The target was a bacterial helix-turn-helix domain-containing protein.

Target sequence: MTEHTQNTIQTKKALTVNEASEYTGIGRNNLRKLITWQKIPVIRIGNKILIRSEVLDQFLKKNEGHNLKNKYEVIAV

Starting minibinder sequence: MSVEEKVALFKRAIFETDDDDEVARVAARLARENGVSAEEFRRFIEEARENGLVAEEMIEIYRLALRELQ

Predicted structure:
Amino acid sequence: MTEHTQNTIQTKKALTVNEASEYTGIGRNNLRKLITWQKIPVIRIGNKILIRSEVLDQFLKKNEGHNLKNKYEVIAV
Amino acid sequence: MSVEEKVALFKRAIFETDDDDEVARVAARLARENGVSAEEFRRFIEEARENGLVAEEMIEIYRLALRELQ
Repeated sequence: MTEHTQNTIQTKKALTVNEASEYTGIGRNNLRKLITWQKIPVIRIGNKILIRSEVLDQFLKKNEGHNLKNKYEVIAV
Repeated sequence: MSVEEKVALFKRAIFETDDDDEVARVAARLARENGVSAEEFRRFIEEARENGLVAEEMIEIYRLALRELQ
């Protein structure tokens, strides 16, 4: 069975943290750490956080081979 | 303890665990360890929400933590 989200997802331009987690496979808490560490740029609308799908694509590509749980291995985008 | 100090304290729950489901339990533990009652925690959630001091998703996590304290 293919993953449900892959079968129905059209590219969404701006994602919540939950949506970004589903999109990338990175745990929600790990994404929160990455944002706090300023490794992933975000759009803030008041206290709402959105992450562009293109930014997530660049982040994953740039960090191939790096342990995303280790702050000093993560390359910021 | 000011609301800003509570924001910093409870944000530590993110850094004390790698487990998404555990963050609420850690926040509740931090409240207990620092003498923050359930009533005080409830007021913290409302004040943080009203003043935009924490991300929206963290408000839901803190509400789960409040249930743990009650």

Every structure and binding verdict here came from computation, and none was measured.

## Mutant 1: A55S and E57F

The predicted verdict on A55S with E57F was an impaired binder. In the starting design, loop residue A55 rested against the target's I49, while E57, in helix 4, touched the target's V17 and formed a salt bridge with its R32. Phenylalanine cannot pair with a charge, a plausible cost, but the mutant could not be placed reliably on the target and neither mutation was tested alone. The starting design remained the current lead.

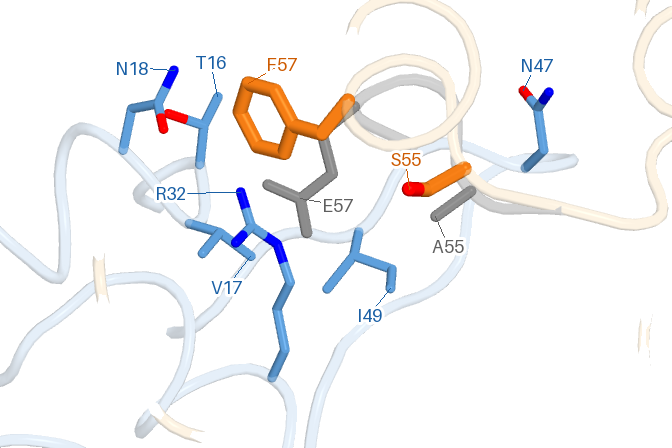
E57F and A55S overlaid on the earlier pose, with old side chains in gray, new ones in orange, and target residues including V17, R32 and I49 in blue. These views use one predicted model apiece and draw its polar contacts as dashes; the text counts only contacts that most of the models share.

## Mutant 2: I14F and V54L

In a word, the prediction for I14F with V54L was worse. The binder's I14, in helix 1, had lain against the target's R32 and K33 and hydrogen-bonded through its backbone to the target's N29. Loop residue V54 only grazed the target's N47. Both replacements were larger and still hydrophobic, but with no dependable model of the complex, the cause stayed unclear.

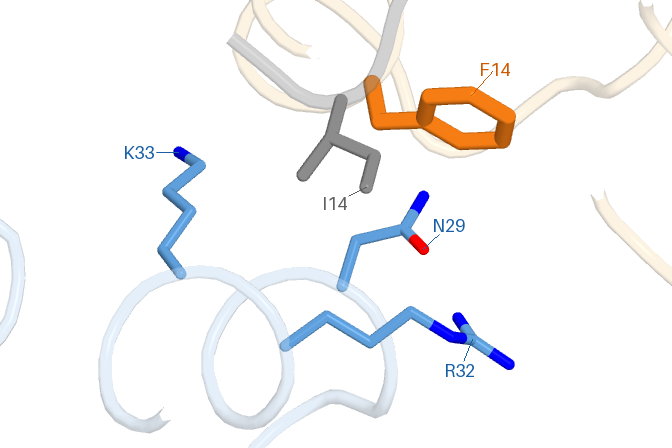
I14F beside the target's N29, R32 and K33.

## Mutant 3: D20N and E57R

D20N with E57R left the binder's predicted hold looser than the current lead's. Binder residues D20, in helix 2, and E57 had formed salt bridges with the target's R28 and R32, respectively. The mutant lost both negative charges and put a positive one where R32 had found its partner. Repulsion there was a reasonable suspect, though no trustworthy pose emerged to show it.

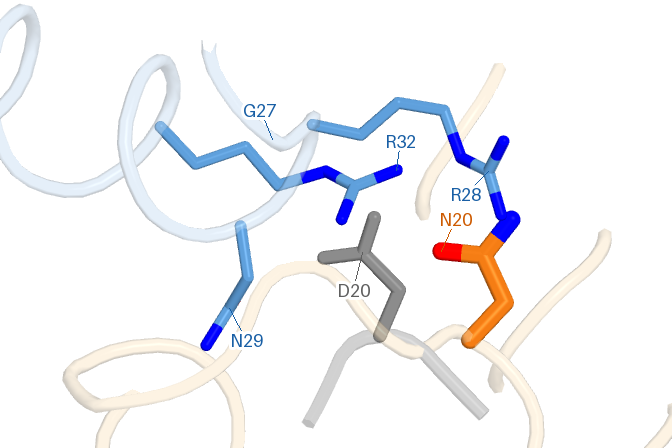
D20N superimposed on the earlier pose, near the target's G27, R28 and N29.

## Mutant 4: I14F and G52L

With I14F and G52L, the binder was predicted to bind less tightly, and its placement was uncertain. The binder's G52 had only brushed the target's N47, but glycine allows loop conformations that leucine resists. Phenylalanine at position 14 had now appeared in two weaker mutants, suggesting a poor fit against the target's R32 and K33, although a second mutation could have contributed each time.

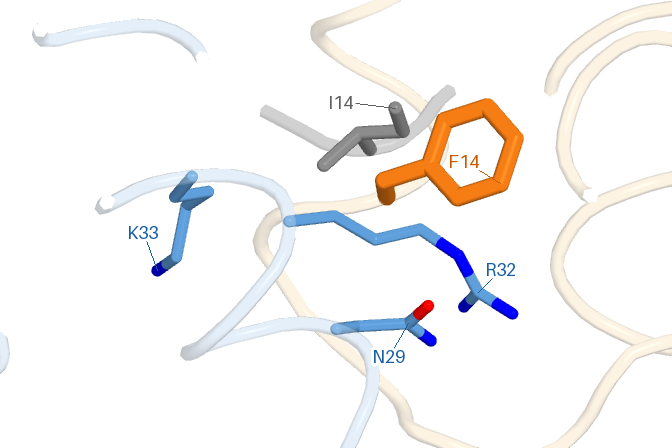
The I14F site with target residues N29, R32 and K33.

## Mutant 5: D18A and E57G

Once D18A and E57G were made, the modelled interaction was undermined. The binder's loop residue D18 had formed salt bridges with the target's K33 and K69, and E57 with its R32. Neither replacement could supply these, and glycine also tends to destabilize helices. Either effect might have mattered, as the complex had no clear arrangement to inspect.

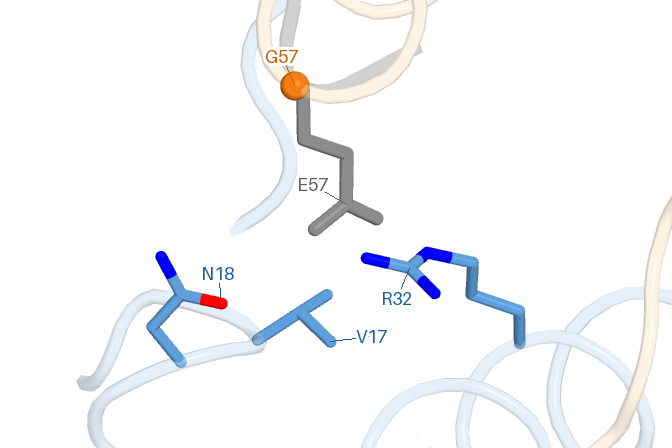
E57G overlaid on the earlier pose, beside the target's V17, N18 and R32.

## Mutant 6: F15E

In this binder, F15E reduced predicted binding. The ring of F15, in helix 1, had nestled against the target's K33, T36 and W37. No reliable pose was obtained, but this single mutation suggested that the patch preferred a broad nonpolar surface to a carboxylate. A nearby lysine does not by itself make a good site for an acid.

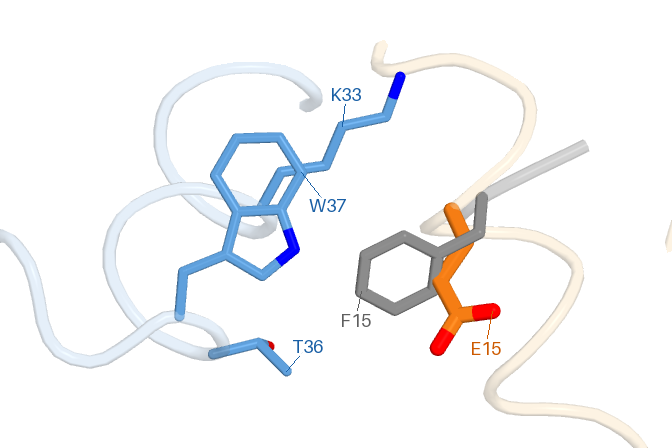
F15E placed on the earlier pose, with the target's K33, T36 and W37.

## Mutant 7: D18N and A55D

For D18N with A55D, the computed verdict was an improved binder. The binder's D55 kept the contact with the target's I49 and added a salt bridge to its R32. The binder's N18 gave up the aspartate's salt bridges but hydrogen-bonded to the target's K33.

Elsewhere, the binder's D20 settled against the target's G27, and E57 traded packing against the target's V17 for hydrogen bonds to the target's T16 and N18 backbone. A second acid at R32 was an attractive explanation, but the credit could not be divided. Both mutations were carried into the current lead.

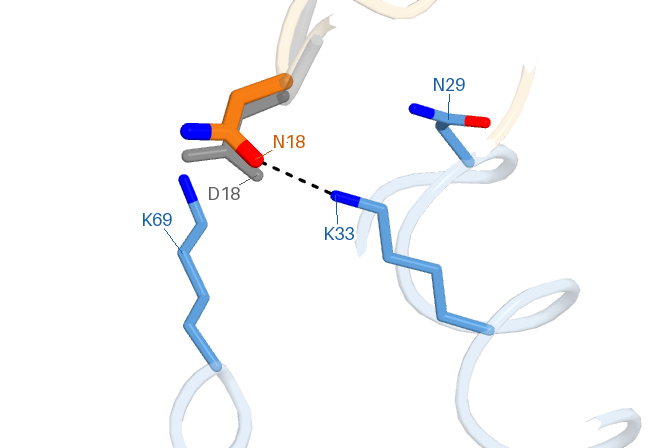
D18N near the target's N29, K33 and K69.

## Mutant 8: D20E and M58R

The prediction for D20E with M58R was, in short, much worse. The binder's D20 had hydrogen-bonded to the backbone of the target's R28 and N29, a geometry that the longer glutamate might have missed. M58, in helix 4, had leaned on the target's R32, so arginine there risked bringing like charges together. Lacking a credible pose, both ideas remained inferences.

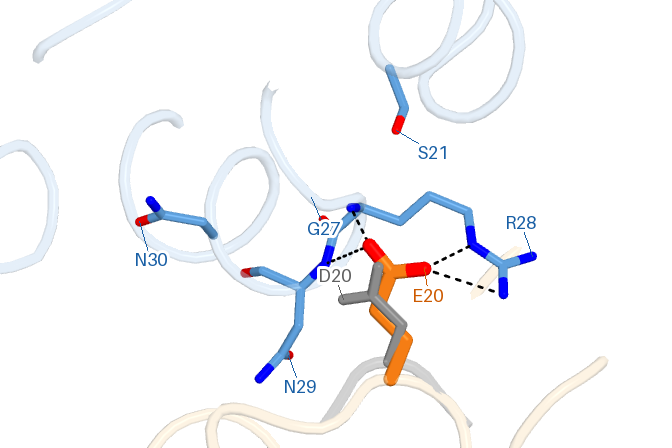
D20E beside the target's G27, R28, N29 and N30.

## Mutant 9: K11E and F15M

K11E with F15M loosened the predicted hold relative to the current lead and left the binding geometry unresolved. K11E reversed the charge of a helix 1 residue that had touched the target's T36. F15M kept a hydrophobic side chain for the target's K33, T36 and W37, but swapped a flat ring for a flexible chain. The ring may have mattered, as F15E had also suggested, though K11E could have shared the blame.

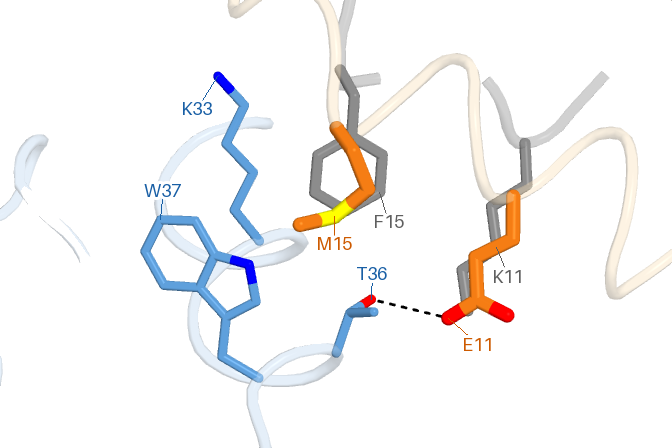
F15M and K11E with the target's K33, T36 and W37.

## Mutant 10: T17Q and N18E

With T17Q and N18E, the binder appeared in the model to bind less tightly. Its T17 had used backbone hydrogen bonds to reach the target's N29 and K33, and its N18 had also bonded to K33. Restoring a negative charge near that lysine was not enough to help this pair. Two longer side chains may have disturbed the loop, but the pose was too uncertain to tell.

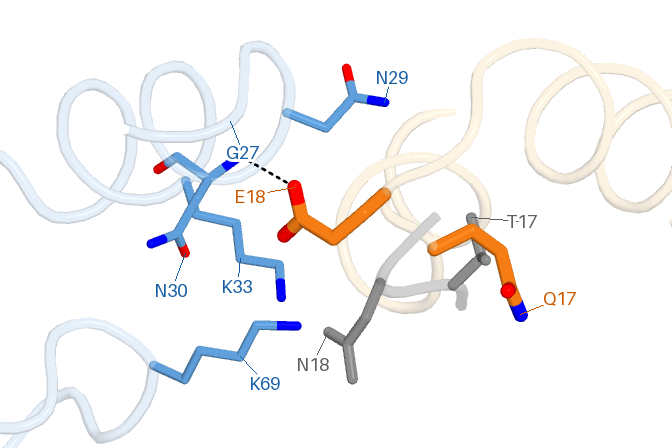
N18E and T17Q near the target's N29, K33 and K69.

## Mutant 11: I14S

Once I14S was made, the predicted interaction was severely undermined, and no convincing complex emerged. Serine could in principle keep the backbone bond to the target's N29, but offered little surface to its R32 and K33. Arginine and lysine have long hydrocarbon stems beneath their charged tips, and covering those stems was probably an important job of binder position 14.

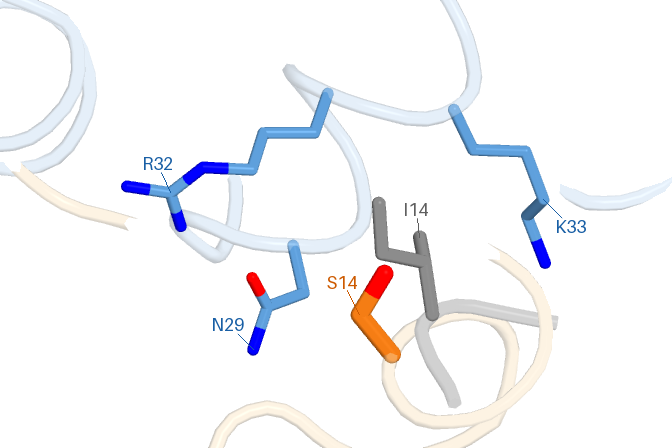
I14S beside the target's N29, R32 and K33.

## Mutant 12: M58G

M58G sharply reduced this binder's computed binding. It removed the side chain that had lain against the target's R32 and put a flexible residue into helix 4. With no settled pose, lost packing could not be distinguished from a weakened helix. Both mutants that replaced this methionine had fared very poorly.

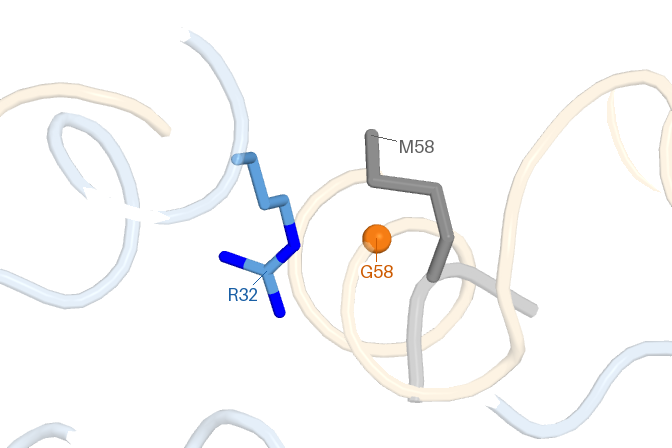
M58G next to the target's R32.

## Mutant 13: T17D

The predicted verdict on T17D was a badly impaired binder. The binder's T17 had bonded to the target's N29 and K33 through its backbone, which aspartate also has, so those contacts did not explain the result. Perhaps the branched threonine helped shape the loop, though the mutant's placement was too doubtful to check.

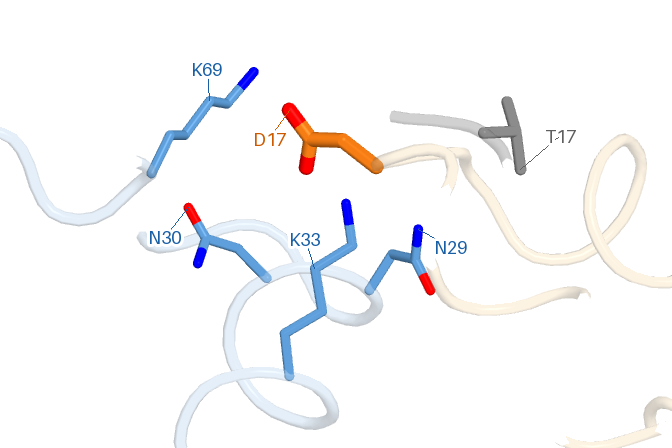
T17D overlaid on the earlier pose, with the target's N29, N30, K33 and K69.

## Mutant 14: I14W

Put briefly, the prediction for I14W was far better. The binder's W14 lay against the target's N29 and R32, whereas isoleucine had covered R32 and K33. Its neighbours shifted too. The binder's F15 lost contact with the target's T36 but gained a backbone hydrogen bond to K33, while the binder's T17 and N18 released that lysine. That asparagine now met the target's G27 and bonded through its backbone to the target's R28.

The broad indole ring and the reseated loop probably both helped. The two phenylalanine mutants had been a poor guide, a reminder that aromatic residues need not be interchangeable. I14W joined the current lead.

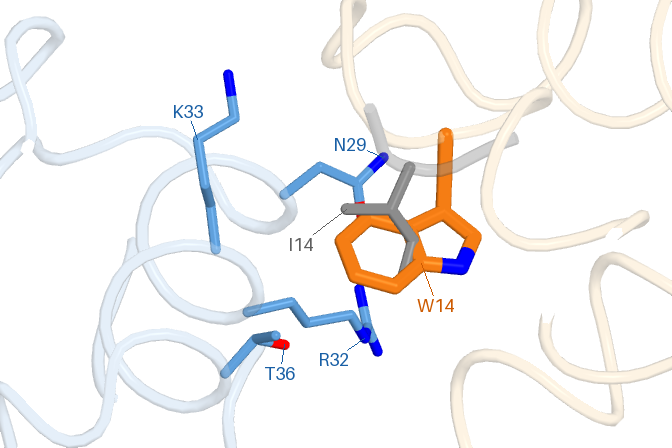
I14W among the target's N29, R32, K33 and T36.

## Mutant 15: E16Q and N18L

E16Q with N18L left the modelled hold far looser than the current lead's. The binder's E16 had scarcely reached the target's K33, and Q16 made no lasting contact. The binder's N18, however, had hydrogen-bonded to the backbone of the target's R28, N29 and N30. Leucine has no amide side chain to do this, and merely grazed the target's K69.

The binder's D20 picked up bonds to that backbone stretch, while W14 lost contact with the target's N29. The contacts pointed toward N18L as the likelier cause.

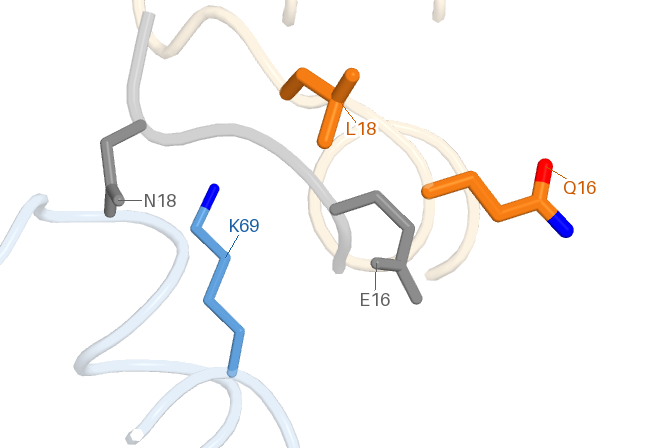
N18L and E16Q with the target's K69, the old binder superimposed on the new pose.

## Mutant 16: V23Y

With V23Y, the binder was expected to bind far less tightly. This helix 2 position only skimmed the target's N29 both before and after, so direct contacts explained little. Elsewhere, the binder's N18 lost its contact with the target's G27 and its backbone bond to R28, and bonded to the target's K69. The backbone bond to the target's K33 also passed from the binder's F15 to W14. The bulky tyrosine may have displaced the loop indirectly.

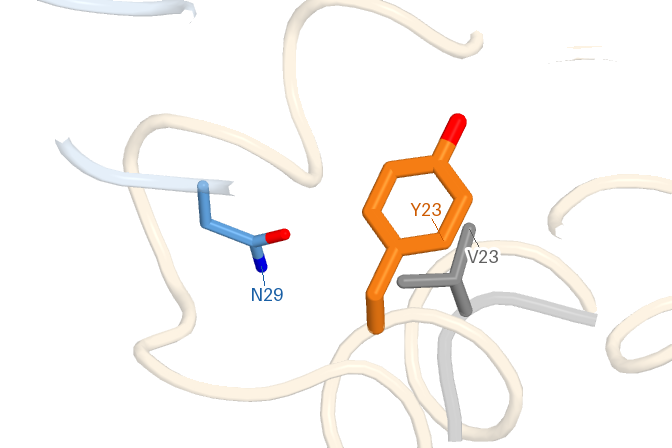
V23Y near the target's N29.

## Mutant 17: F15W and D20N

Once F15W and D20N were made, the predicted interaction was strengthened. The binder's W15 kept phenylalanine's contacts with the target's K33 and W37 and also reached its T36. The binder's N20 replaced a salt bridge to the target's R28 with a hydrogen bond.

Wider coverage by the indole was a plausible source of the gain, though it was not isolated. The result also showed that D20N, part of the weaker mutant 3, could be accommodated in another setting. Both mutations entered the current lead.

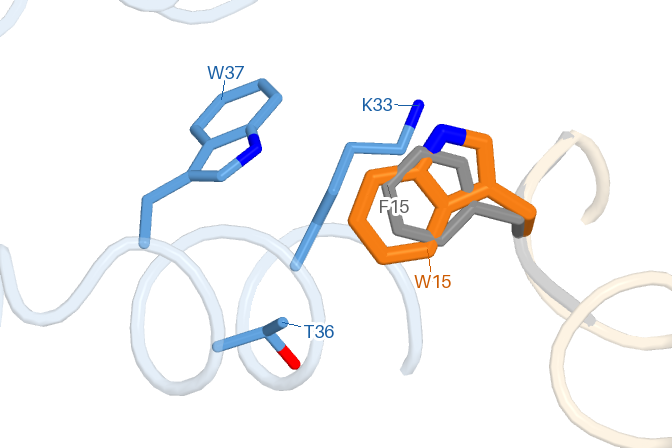
F15W beside the target's K33, T36 and W37.

## Mutant 18: R49E and R63E

In this binder, R49E with R63E did not appreciably alter predicted binding. Position 49, in helix 3, only brushed the target's N47 with either side chain, and position 63, in helix 4, made no persistent contact. The charge reversals probably lay too far from the main interface to matter, and neither was kept.

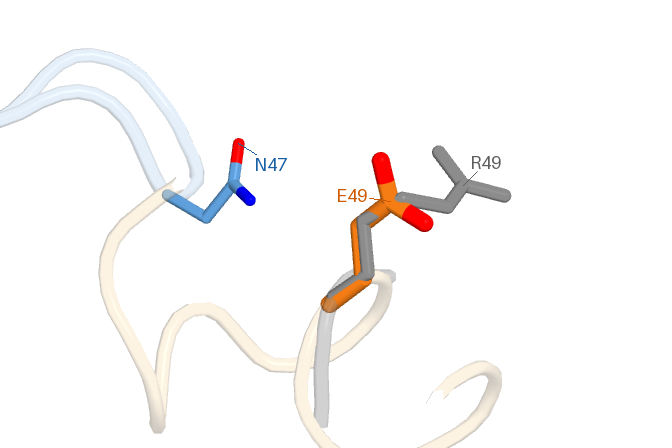
R49E near the target's N47.

## Mutant 19: N18Q and E56W

For N18Q with E56W, the computed verdict was a greatly impaired binder, with no well-defined pose. Glutamine kept the amide of the binder's N18 but extended it by one carbon, perhaps too far to fit the target's backbone from R28 to N30. The binder's E56 had shared a backbone hydrogen bond with the target's N47 and rested on its K48, where an acid may have suited better than a bulky ring. Neither mutation was carried forward.

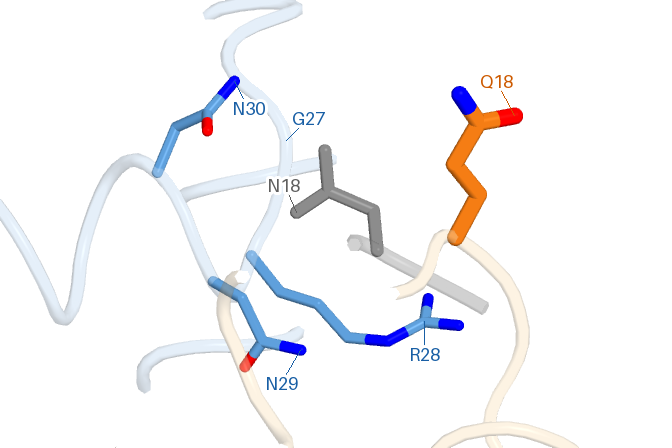
N18Q overlaid on the earlier pose, with the target's G27, R28, N29 and N30.

## The final design and what the predictions favored

The best design was mutant 17, which carried I14W, F15W, D18N, D20N and A55D. It was predicted to bind far better than the starting design, with a confidently modelled interface.

Final sequence: MSVEEKVALFKRAWWETNDNDEVARVAARLARENGVSAEEFRRFIEEARENGLVDEEMIEIYRLALRELQ

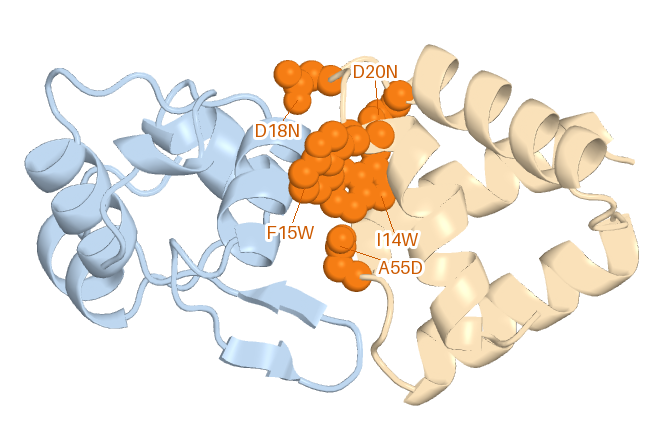
The whole final complex, with the target in pale blue, the binder in pale orange, and side chains that differ from the start as orange spheres.

The predictions favored broad rings on the binder's helix 1: tryptophan at 14 against the target's N29 and R32, the clearest single gain, and tryptophan at 15 across its K33, T36 and W37. Just beyond, they favored short, neutral polar residues, with threonine at 17, asparagine at 18 to bond with the target's backbone from R28 to N30, and asparagine at 20 to meet R28, where aspartate had also served.

Around the target's R32, the preferred arrangement was acids at binder positions 55 and 57 and methionine at 58, with the binder's E56 lying along the target's N47 and K48. Several of these preferences rested on paired mutations and were correspondingly less certain.

The predictions argued against a small polar residue at binder position 14, an acid at 15 or 17, a bulky ring at 23 and glycine at 58. More tentatively, they argued against longer or nonpolar side chains at 18, losing the acid at 57, and placing positive charge beside the target's R32.